The binding site on this vesicle formation protein, from an unclassified Herbaspirillum, poses a mixed chemical problem. Its strands expose nonpolar side chains among arginines and acidic residues, so a binder has to cover greasy surface without leaving nearby charges buried and unpaired.

Target sequence: MNKLIHQFVRINRLGLLLLAAGLAPAYAQADICADLRAIQAQSGNHFDGWKKDQVEEGARRQFSSSFLLDGASSCVIGGNSTHYSCVWQLASPTELRRAYARMVEQVKACPALSKDLPAILNEQPQERTQGGLRQSMEITGFDFADAEVTVLVGRLEVSGGTPAQSSNQLRFSFARSGAAAR

Starting nanobody (VHH): EVQLLESGGGLVQAGDSLRLSCAASGRTSRIDAMGWFRQAPGKEREFVAAIELYDGSTYYADSVKGRFTISRDNAKNTVYLQMNSLKPEDTAIYYCAAEYPLFGSYISDELDYYYWGQGTQVTVSS

The predicted pose of the binder on its target:
Amino acid sequence: MNKLIHQFVRINRLGLLLLAAGLAPAYAQADICADLRAIQAQSGNHFDGWKKDQVEEGARRQFSSSFLLDGASSCVIGGNSTHYSCVWQLASPTELRRAYARMVEQVKACPALSKDLPAILNEQPQERTQGGLRQSMEITGFDFADAEVTVLVGRLEVSGGTPAQSSNQLRFSFARSGAAAR
Amino acid sequence: EVQLLESGGGLVQAGDSLRLSCAASGRTSRIDAMGWFRQAPGKEREFVAAIELYDGSTYYADSVKGRFTISRDNAKNTVYLQMNSLKPEDTAIYYCAAEYPLFGSYISDELDYYYWGQGTQVTVSS
């Protein structure tokens, strides 16, 4: 079980074989503020209007989403229907870092989720090496306490290995905090 | 920033029990799950157990099912690993890790864990 799960996740996380190459321009034009309102509205119904096939591979229960953020290669509903998360595959670290910075600024410019400004924290970038793979990750978080919502924007770069691999992912998460998980 | 601090490691004999603790501090509202990984000398780090922080669902590696129990004290942002019937092959550095809710991945994949503790040594002698 763990060996097969690790192999599948490692392949998927490194962007092996499914060529969504060149999606970077599409994400740059999205209005995240309208999307955040739509996500927040659907979160009140446990995302039921967006749930598609249940994903049963691995240890976690989650659903694919019929609603995708612009340019996302996939979006899923998890956390017992309290989370909405998306991933984008980018062609290079430079394109990824630009997309990350842009999405952070777009979320920062969108106060519509709460009466109060969100608490914003940029995590210091983390670097590590495991099994010959170098991982670089950075996260910016937005805590909308009044709305009981946390938004995370992150970048994940993976490189190295034998054979040599490269993956550049932008990640987004919207999570209801304090909501009854049901 | 989230910080994780493990405690409870030590030297025990085969068949003994130990309880590990991991206290999370900082902005723990951004943590979706917490778990334990272990690394034996000369081996790759491997998944041991995890708990979802929103509903308490637990997950275990096959090698520890029935012997190890993960639990959480929500009020203290602390996760515990109760390790019973310890074997020499359980000897390892045990790391606490916290998952960020950025993508619904497999809970056993260490690449989904952003925050890591420094580790606590568990040694099981025969």
């Amino acid at each position: 079980m763990n060996k097969l799960i690790h192999q599948f996740v490692r392949i998927n996380r490194l962007g092996l074989l499914l060529l969504a190459a060149g999606l970077a321009p599409a994400y740059a034009q999205a209005d995240i503020c309208a999307d955040l309102r739509a996500i927040q509205a659907q979160s009140g119904n446990h995302f039921d209007g967006w749930k598609k096939d249940q994903v049963e591979e691995g240890a976690r229960r989650q659903f694919s989403s019929s609603f995708l953020l612009d340019g996302a290669s996939s979006c899923v509903i998890g956390g017992n229907s309290t989370h909405y998360s998306c991933v984008w595959q980018l062609a290079s670290p430079t394109e990824l870092r630009r997309a990350y910075a842009r999405m952070v600024e777009q979320v920062k410019a969108c106060p519509a989720l709460s009466k109060d400004l969100p608490a914003i924290l940029n995590e210091q970038p983390q670097e590590r090496t495991q099994g010959g793979l170098r991982q670089s990750m950075e996260i910016t978080g937005f805590d909308f306490a009044d709305a009981e919502v946390t938004v995370l924007v992150g970048r994940l770069e993976v490189s190295g290995g034998t054979p040599a691999q490269s993956s550049n992912q932008l990640r987004f998460s919207f999570a209801r905090s304090g909501a009854a998980a049901r | 920033e989230v910080q994780l601090l493990e405690s409870g490691g030590g030297l025990v004999q085969a068949g003994d029990s130990l309880r590990l603790s991991c206290a999370a501090s900082g902005r723990t509202s951004r943590i979706d799950a917490m778990g334990w990984f272990r690394q034996a000398p000369g081996k790759e780090r491997e998944f041991v157990a995890a708990i979802e922080l929103y509903d308490g669902s637990t997950y275990y590696a096959d090698s520890v099912k029935g012997r190890f129990t993960i639990s959480r004290d929500n009020a203290k942002n602390t996760v515990y690993l109760q390790m019973n019937s310890l074997k020499p092959e359980d000897t390892a550095i045990y790391y606490c890790a916290a998952e960020y809710p950025l993508f619904g991945s497999y809970i056993s994949d260490e690449l989904d864990y952003y925050y890591w503790g420094q580790g606590t040594q568990v040694t099981v002698s025969s």

All structures and binding effects here are computed estimates that await experimental testing. Numbering runs sequentially along each chain, and residues belong to the binder unless marked as the target's. Each trial is compared with the working design, initially the starting nanobody.

## Trial 1: Y59Q/Y113I/Y114L

The predicted effect of Y59Q/Y113I/Y114L is negative, and the edits are dropped. In CDR3, Y114 lies against target E123, Q126, M137 and I139, whereas leucine, in a shifted pose, packs only against I139. I113 keeps the backbone hydrogen bond to target R128, and Q59 in CDR2 loosens contact with target A59. Reduced packing may explain the result.

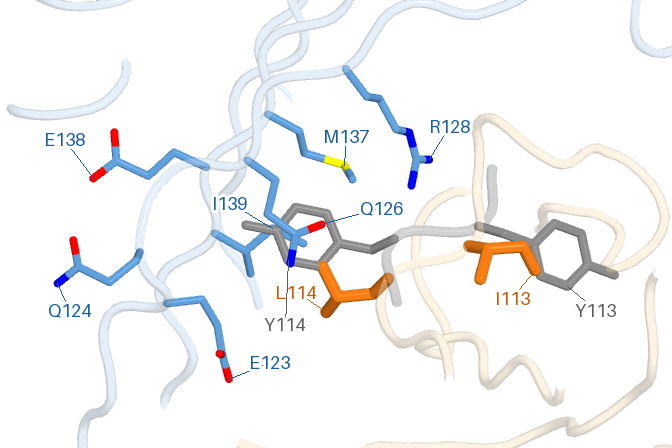
Y114L and Y113I near target E123, R128 and I139, with old side chains gray, new ones orange and target residues blue. Here and below, any dashes link polar atoms that lie close in one sampled model; only those that persist from model to model count as bonds in the text.

## Trial 2: D55F/Y115E

D55F/Y115E has a strongly negative predicted effect, and no reliable complex emerges. In the working design, D55 in CDR2 only grazes target N80, while Y115 in CDR3 rests against target E123 and hydrogen-bonds to it. Glutamate there would face another acid, so repulsion is plausible, though the phenylalanine may also contribute.

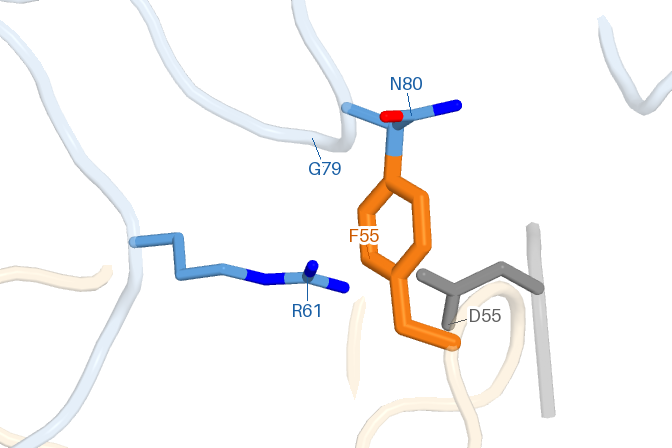
D55F beside target R61, G79 and N80.

## Trial 3: S105N/Y113R

For the CDR3 pair S105N/Y113R, the predicted effect is strongly negative, and the binder cannot be placed with confidence. Beforehand, S105 sits at the edge of target R60 and Q62, and the Y113 backbone bonds to target R128. A new arginine near that positive charge may be unfavorable.

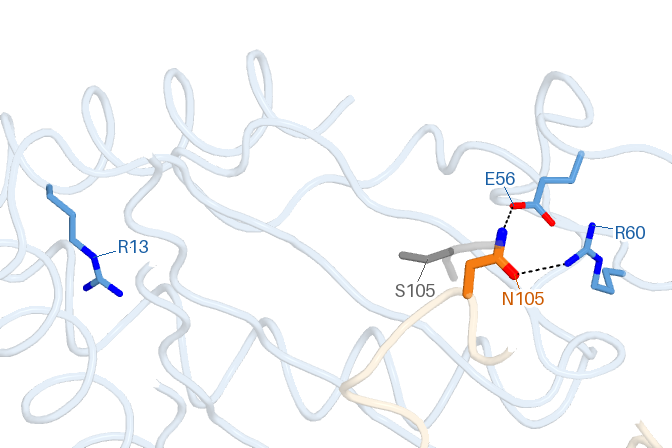
S105N with target R13, E56 and R60.

## Trial 4: L102H/D109S/L111M

L102H/D109S/L111M, all in CDR3, is predicted to be neutral and is not kept. The pose moves, and position 102 trades packing against target I139, L152 and R171 for contact with target H83 and a backbone bond to target S85, perhaps an even exchange. M111 meets target Q135 as leucine does, and neither residue at 109 has a steady partner.

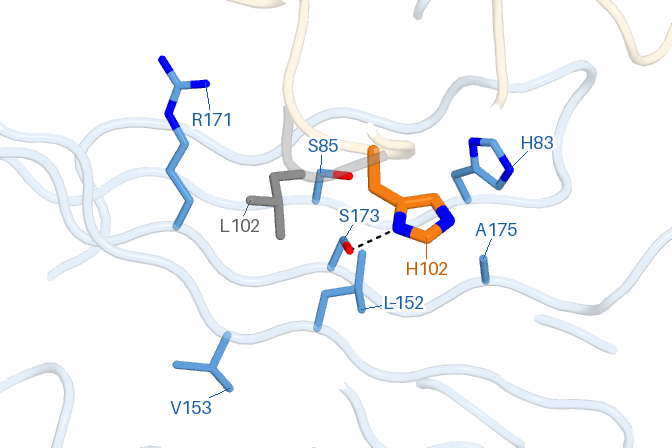
L102H among target H83, S85, L152 and R171.

## Trial 5: E99L/Y114T

The predicted effect of E99L/Y114T is neutral, leaving the working design unchanged. These CDR3 edits remove the E99 salt bridge to target R60 and most of the broad Y114 contact. New packing elsewhere, of R30 against target T150 and D109 against target H6, may compensate. Neither original side chain appears indispensable.

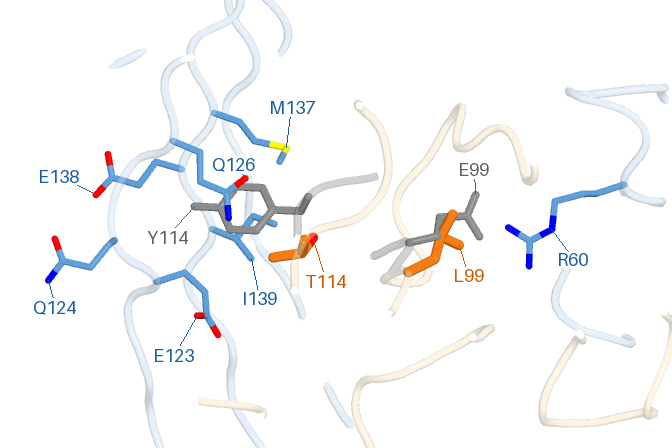
Y114T and E99L with target R60, Q126, M137 and I139.

## Trial 6: D32E/Y100F/Y106F

D32E/Y100F/Y106F comes out neutral in the prediction and is set aside. E32 in CDR1 stays against target H83 but loses the hydrogen bond to it and the salt bridge to target R60. In CDR3, ring 100 moves from target I139 to L152, while ring 106 remains on target E57 and G58. Both hydroxyls seem dispensable here.

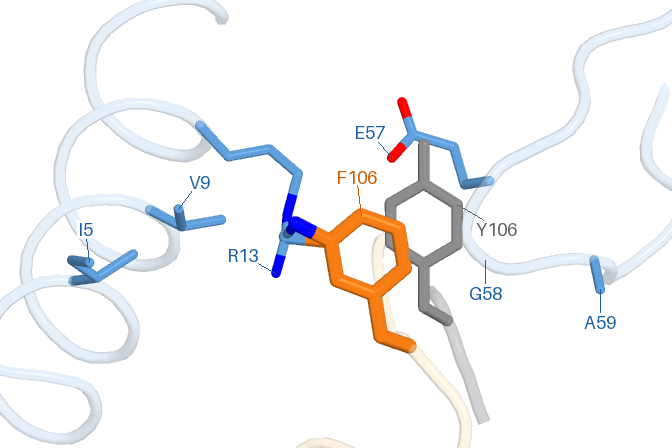
Y106F near target R13, E57 and G58.

## Trial 7: L102Y/Y113Q

With L102Y/Y113Q, the predicted effect is strongly negative. The edits alter the side chain nestled against target I139, L152 and R171 and the residue whose backbone holds target R128. No trustworthy pose results, so there are no new contacts to show which edit is responsible.

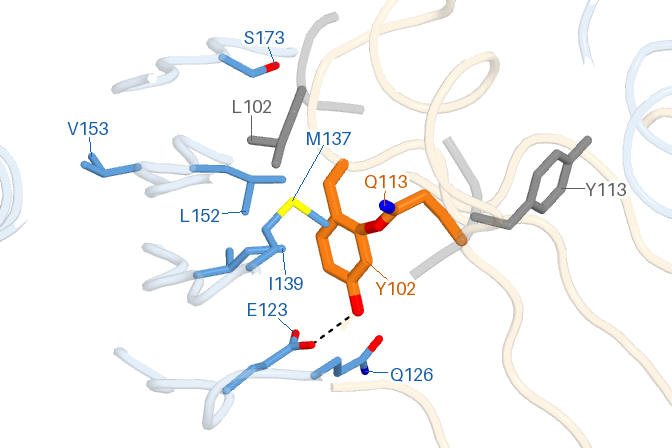
L102Y and Y113Q with target Q126, I139, L152 and S173.

## Trial 8: L102W/F103P/Y114D

L102W/F103P/Y114D has a positive predicted effect and enters the working design. In a shifted pose, W102 retains leucine's partners, target I139, L152 and R171, and also reaches target F172 and S173. Position 103 moves from target V76, V87 and R171 to target S85, C86 and V87. D114 exchanges the tyrosine contacts for a backbone bond to target R128.

The broad indole plausibly covers the strand surface more fully while proline stiffens CDR3, but the contributions cannot be separated.

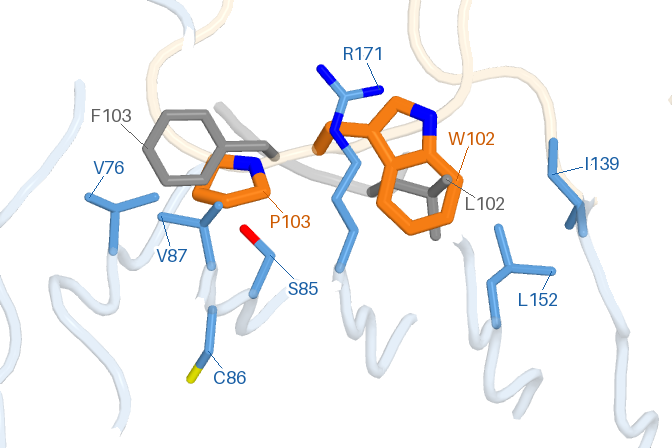
L102W and F103P against target S85, V87, I139, L152 and R171.

## Trial 9: D32Y/S105P

The prediction for D32Y/S105P is negative, so neither edit stays. Both original residues engage target R60, D32 through a salt bridge and S105 through a hydrogen bond. As the pose adjusts, Y32 leans on target R60 and H83 and bonds to the target G79 backbone, while P105 makes little contact. These new interactions apparently fail to repay the losses.

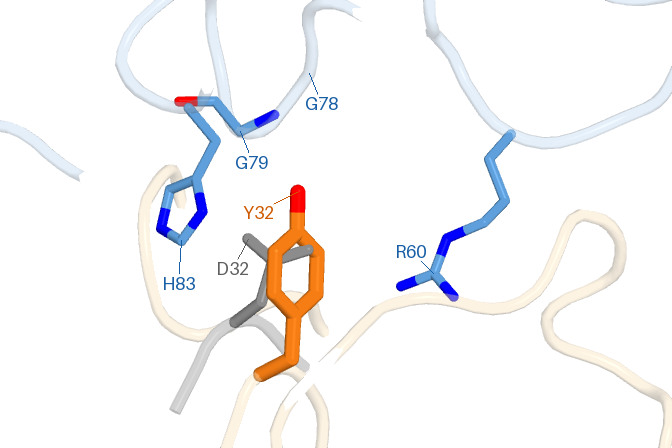
D32Y beside target R60, G79 and H83.

## Trial 10: L111F/D114N

L111F/D114N gives a negative predicted effect and is discarded. F111 keeps target Q130 and Q135 but swaps target R10 for L133. N114 preserves the backbone bond to target R128 without the negative charge. Elsewhere, D109 leaves target R10, and framework R45 and W116 lose hydrogen bonds to target Q130. These losses or a poorer charge match could account for the decline.

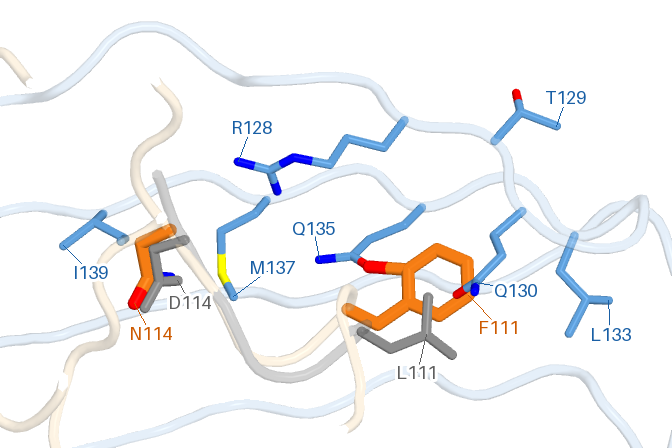
L111F and D114N near target R128, Q130, L133 and Q135.

## Trial 11: S105Y/Y106D

For S105Y/Y106D the predicted effect is positive, and both edits carry forward. Y105 gives up serine's hydrogen bond to target R60, and D106 has no stable partner where tyrosine meets target R13, E57 and G58. The contacts do not explain the gain. One possibility is longer-range attraction between the aspartate and the target's helical arginines.

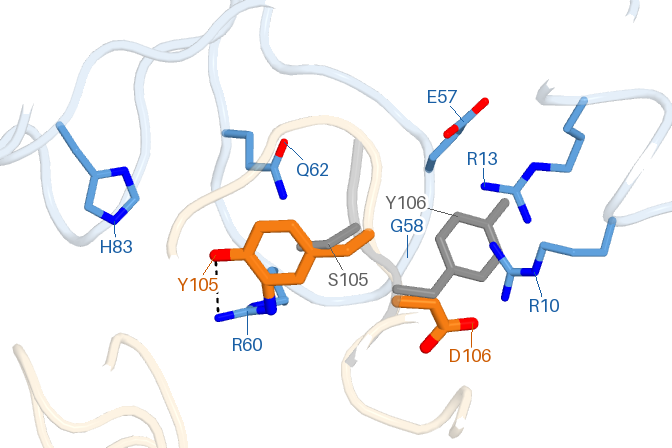
S105Y and Y106D with target R10, R13, E57 and R60.

## Trial 12: Y54L/D55S/D114Y

Y54L/D55S/D114Y is strongly negative in the prediction. Y54 in CDR2 covers target G79, T82 and H83 and shares a backbone bond with target A181, whereas leucine retains only T82. S55 makes no lasting contact. Y114 regains packing against target Q126, M137 and I139 but drops the bond to target R128, and D109 and L111 leave target R10. The scattered losses seem to outweigh the restored ring.

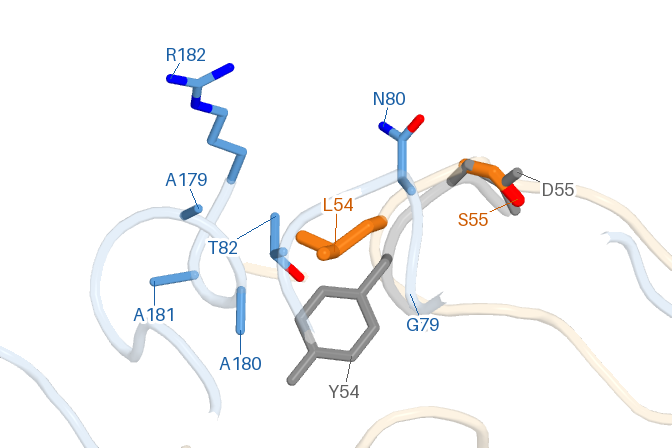
Y54L and D55S near target G79, N80, T82 and A181.

## Trial 13: W102S/L111V

A strongly negative predicted effect follows W102S/L111V, with no dependable model of the complex. Serine is too small to cover the patch that W102 occupies around target I139, L152 and F172. Valine likewise shortens the side chain lying against target R10 and Q130. Lost packing at either site is a reasonable explanation.

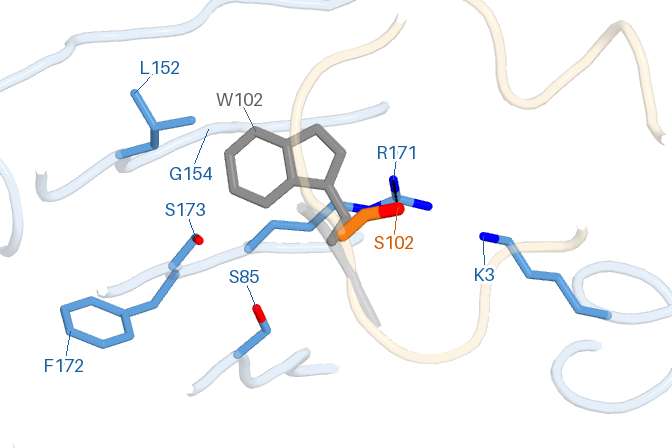
W102S among target L152, R171, F172 and S173.

## Trial 14: R30N/E99M

R30N/E99M has a neutral predicted effect and is not adopted. The salt bridges from R30 in CDR1 to target D143 and from E99 to target R60 disappear. N30 instead settles against target T150, L152 and A175 and hydrogen-bonds to target S173, which may balance the lost charge pairs.

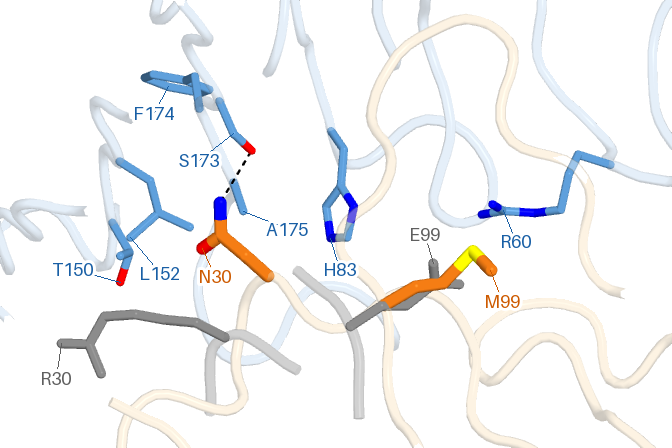
R30N and E99M with target R60, T150, L152 and S173.

## Trial 15: R30P/Y54T/Y100K

The predicted effect of R30P/Y54T/Y100K is strongly negative, and the binding pose is unresolved. Y100 normally hydrogen-bonds to target E123 and covers target I139 and L152, a nonpolar surface where lysine's charge could be costly. Threonine removes the ring beside target G79 and H83, and proline may distort CDR1 near target T150. Any of these could contribute.

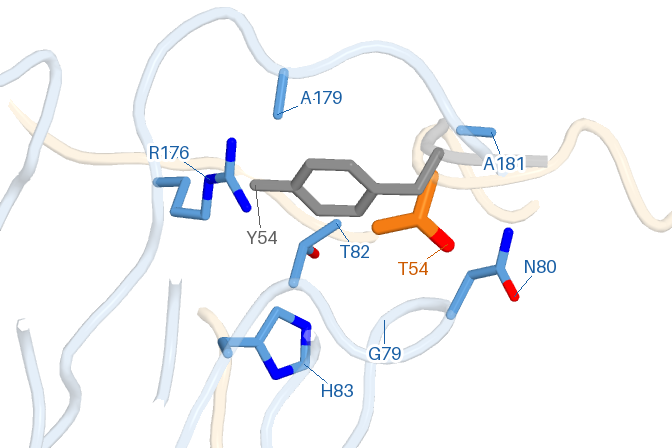
Y54T, overlaid on the working design's pose, near target G79, T82 and H83.

## Trial 16: R30A/I107P

R30A/I107P yields a positive predicted effect and joins the working design. A30 still touches target T150 but has no salt bridge to target D143. In CDR3, P107 only brushes target A59, where isoleucine rests on target R60. Meanwhile, R45 regains its hydrogen bond to target Q130, and D114 reaches target I139. Because the edited residues lose contacts, the benefit may be indirect, perhaps through loop shape.

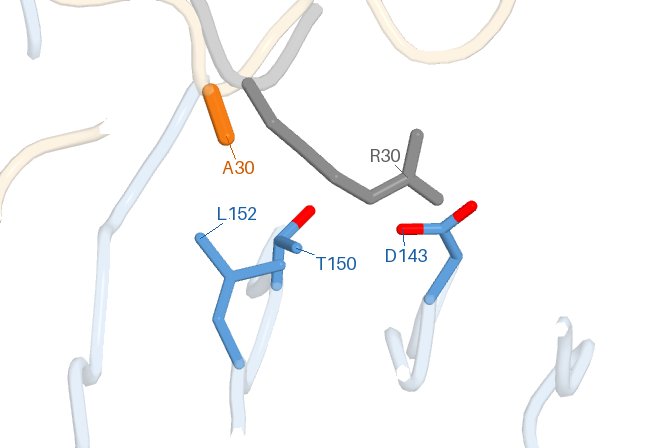
R30A beside target D143, T150 and L152.

## Trial 17: Y59R/Y115G

With Y59R/Y115G the predicted effect is negative, and the working design stands. R59 maintains tyrosine's contact with target A59, but G115 loses both the packing and the hydrogen bond to target E123. That loss, together with glycine's flexibility, is a plausible cause, although the edit at 59 cannot be excluded.

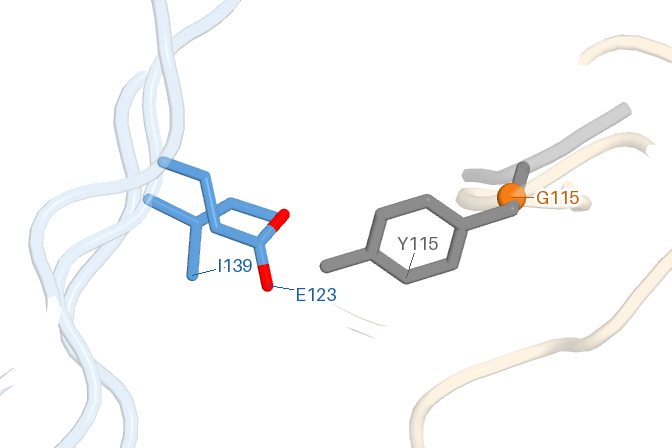
Y115G near target E123 and I139.

## The resulting design

The best design comes from trial 16 and carries R30A/L102W/F103P/S105Y/Y106D/I107P/Y114D. Relative to the start, the predicted effect is strongly positive, and the interface is modelled with confidence.

Final sequence: EVQLLESGGGLVQAGDSLRLSCAASGRTSAIDAMGWFRQAPGKEREFVAAIELYDGSTYYADSVKGRFTISRDNAKNTVYLQMNSLKPEDTAIYYCAAEYPWPGYDPSDELDYDYWGQGTQVTVSS

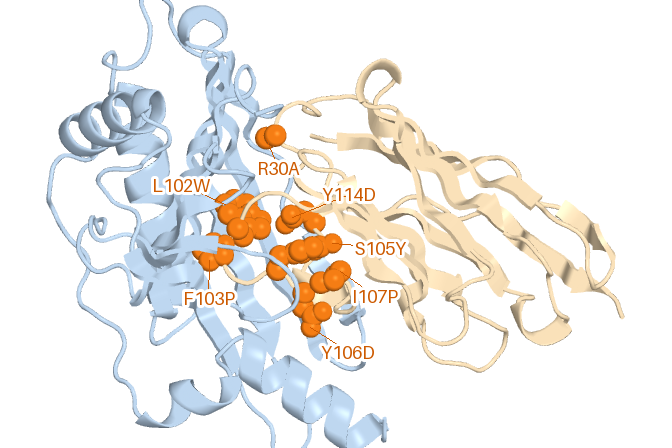
The whole final complex, with the target pale blue, the binder pale orange and side chains that differ from the start as orange spheres.

## What the target wants

The predictions favor a CDR3 that covers the target's strands with rings: Y100 and W102 over target I139 and L152, and a compact P103 against target V76 and V87. Nearby, L111 lies against target L133 and Q135.

Around this center, the favored design pairs acids with arginines. D32, E52 and E99 form salt bridges with target R60, D106 with target R13, and D109 with target R10. Not every charge pair appears essential, since variants replacing E99 are neutral and the best design has alanine at 30.

The predictions also favor keeping tyrosine at 54 by target G79, at 113 by target R128, and at 115 against target E123. Every variant replacing one of these fares worse, though always alongside other edits. With the same caveat, they argue against serine at 102, lysine at 100 over the nonpolar patch, and like charges facing target E123 or R128.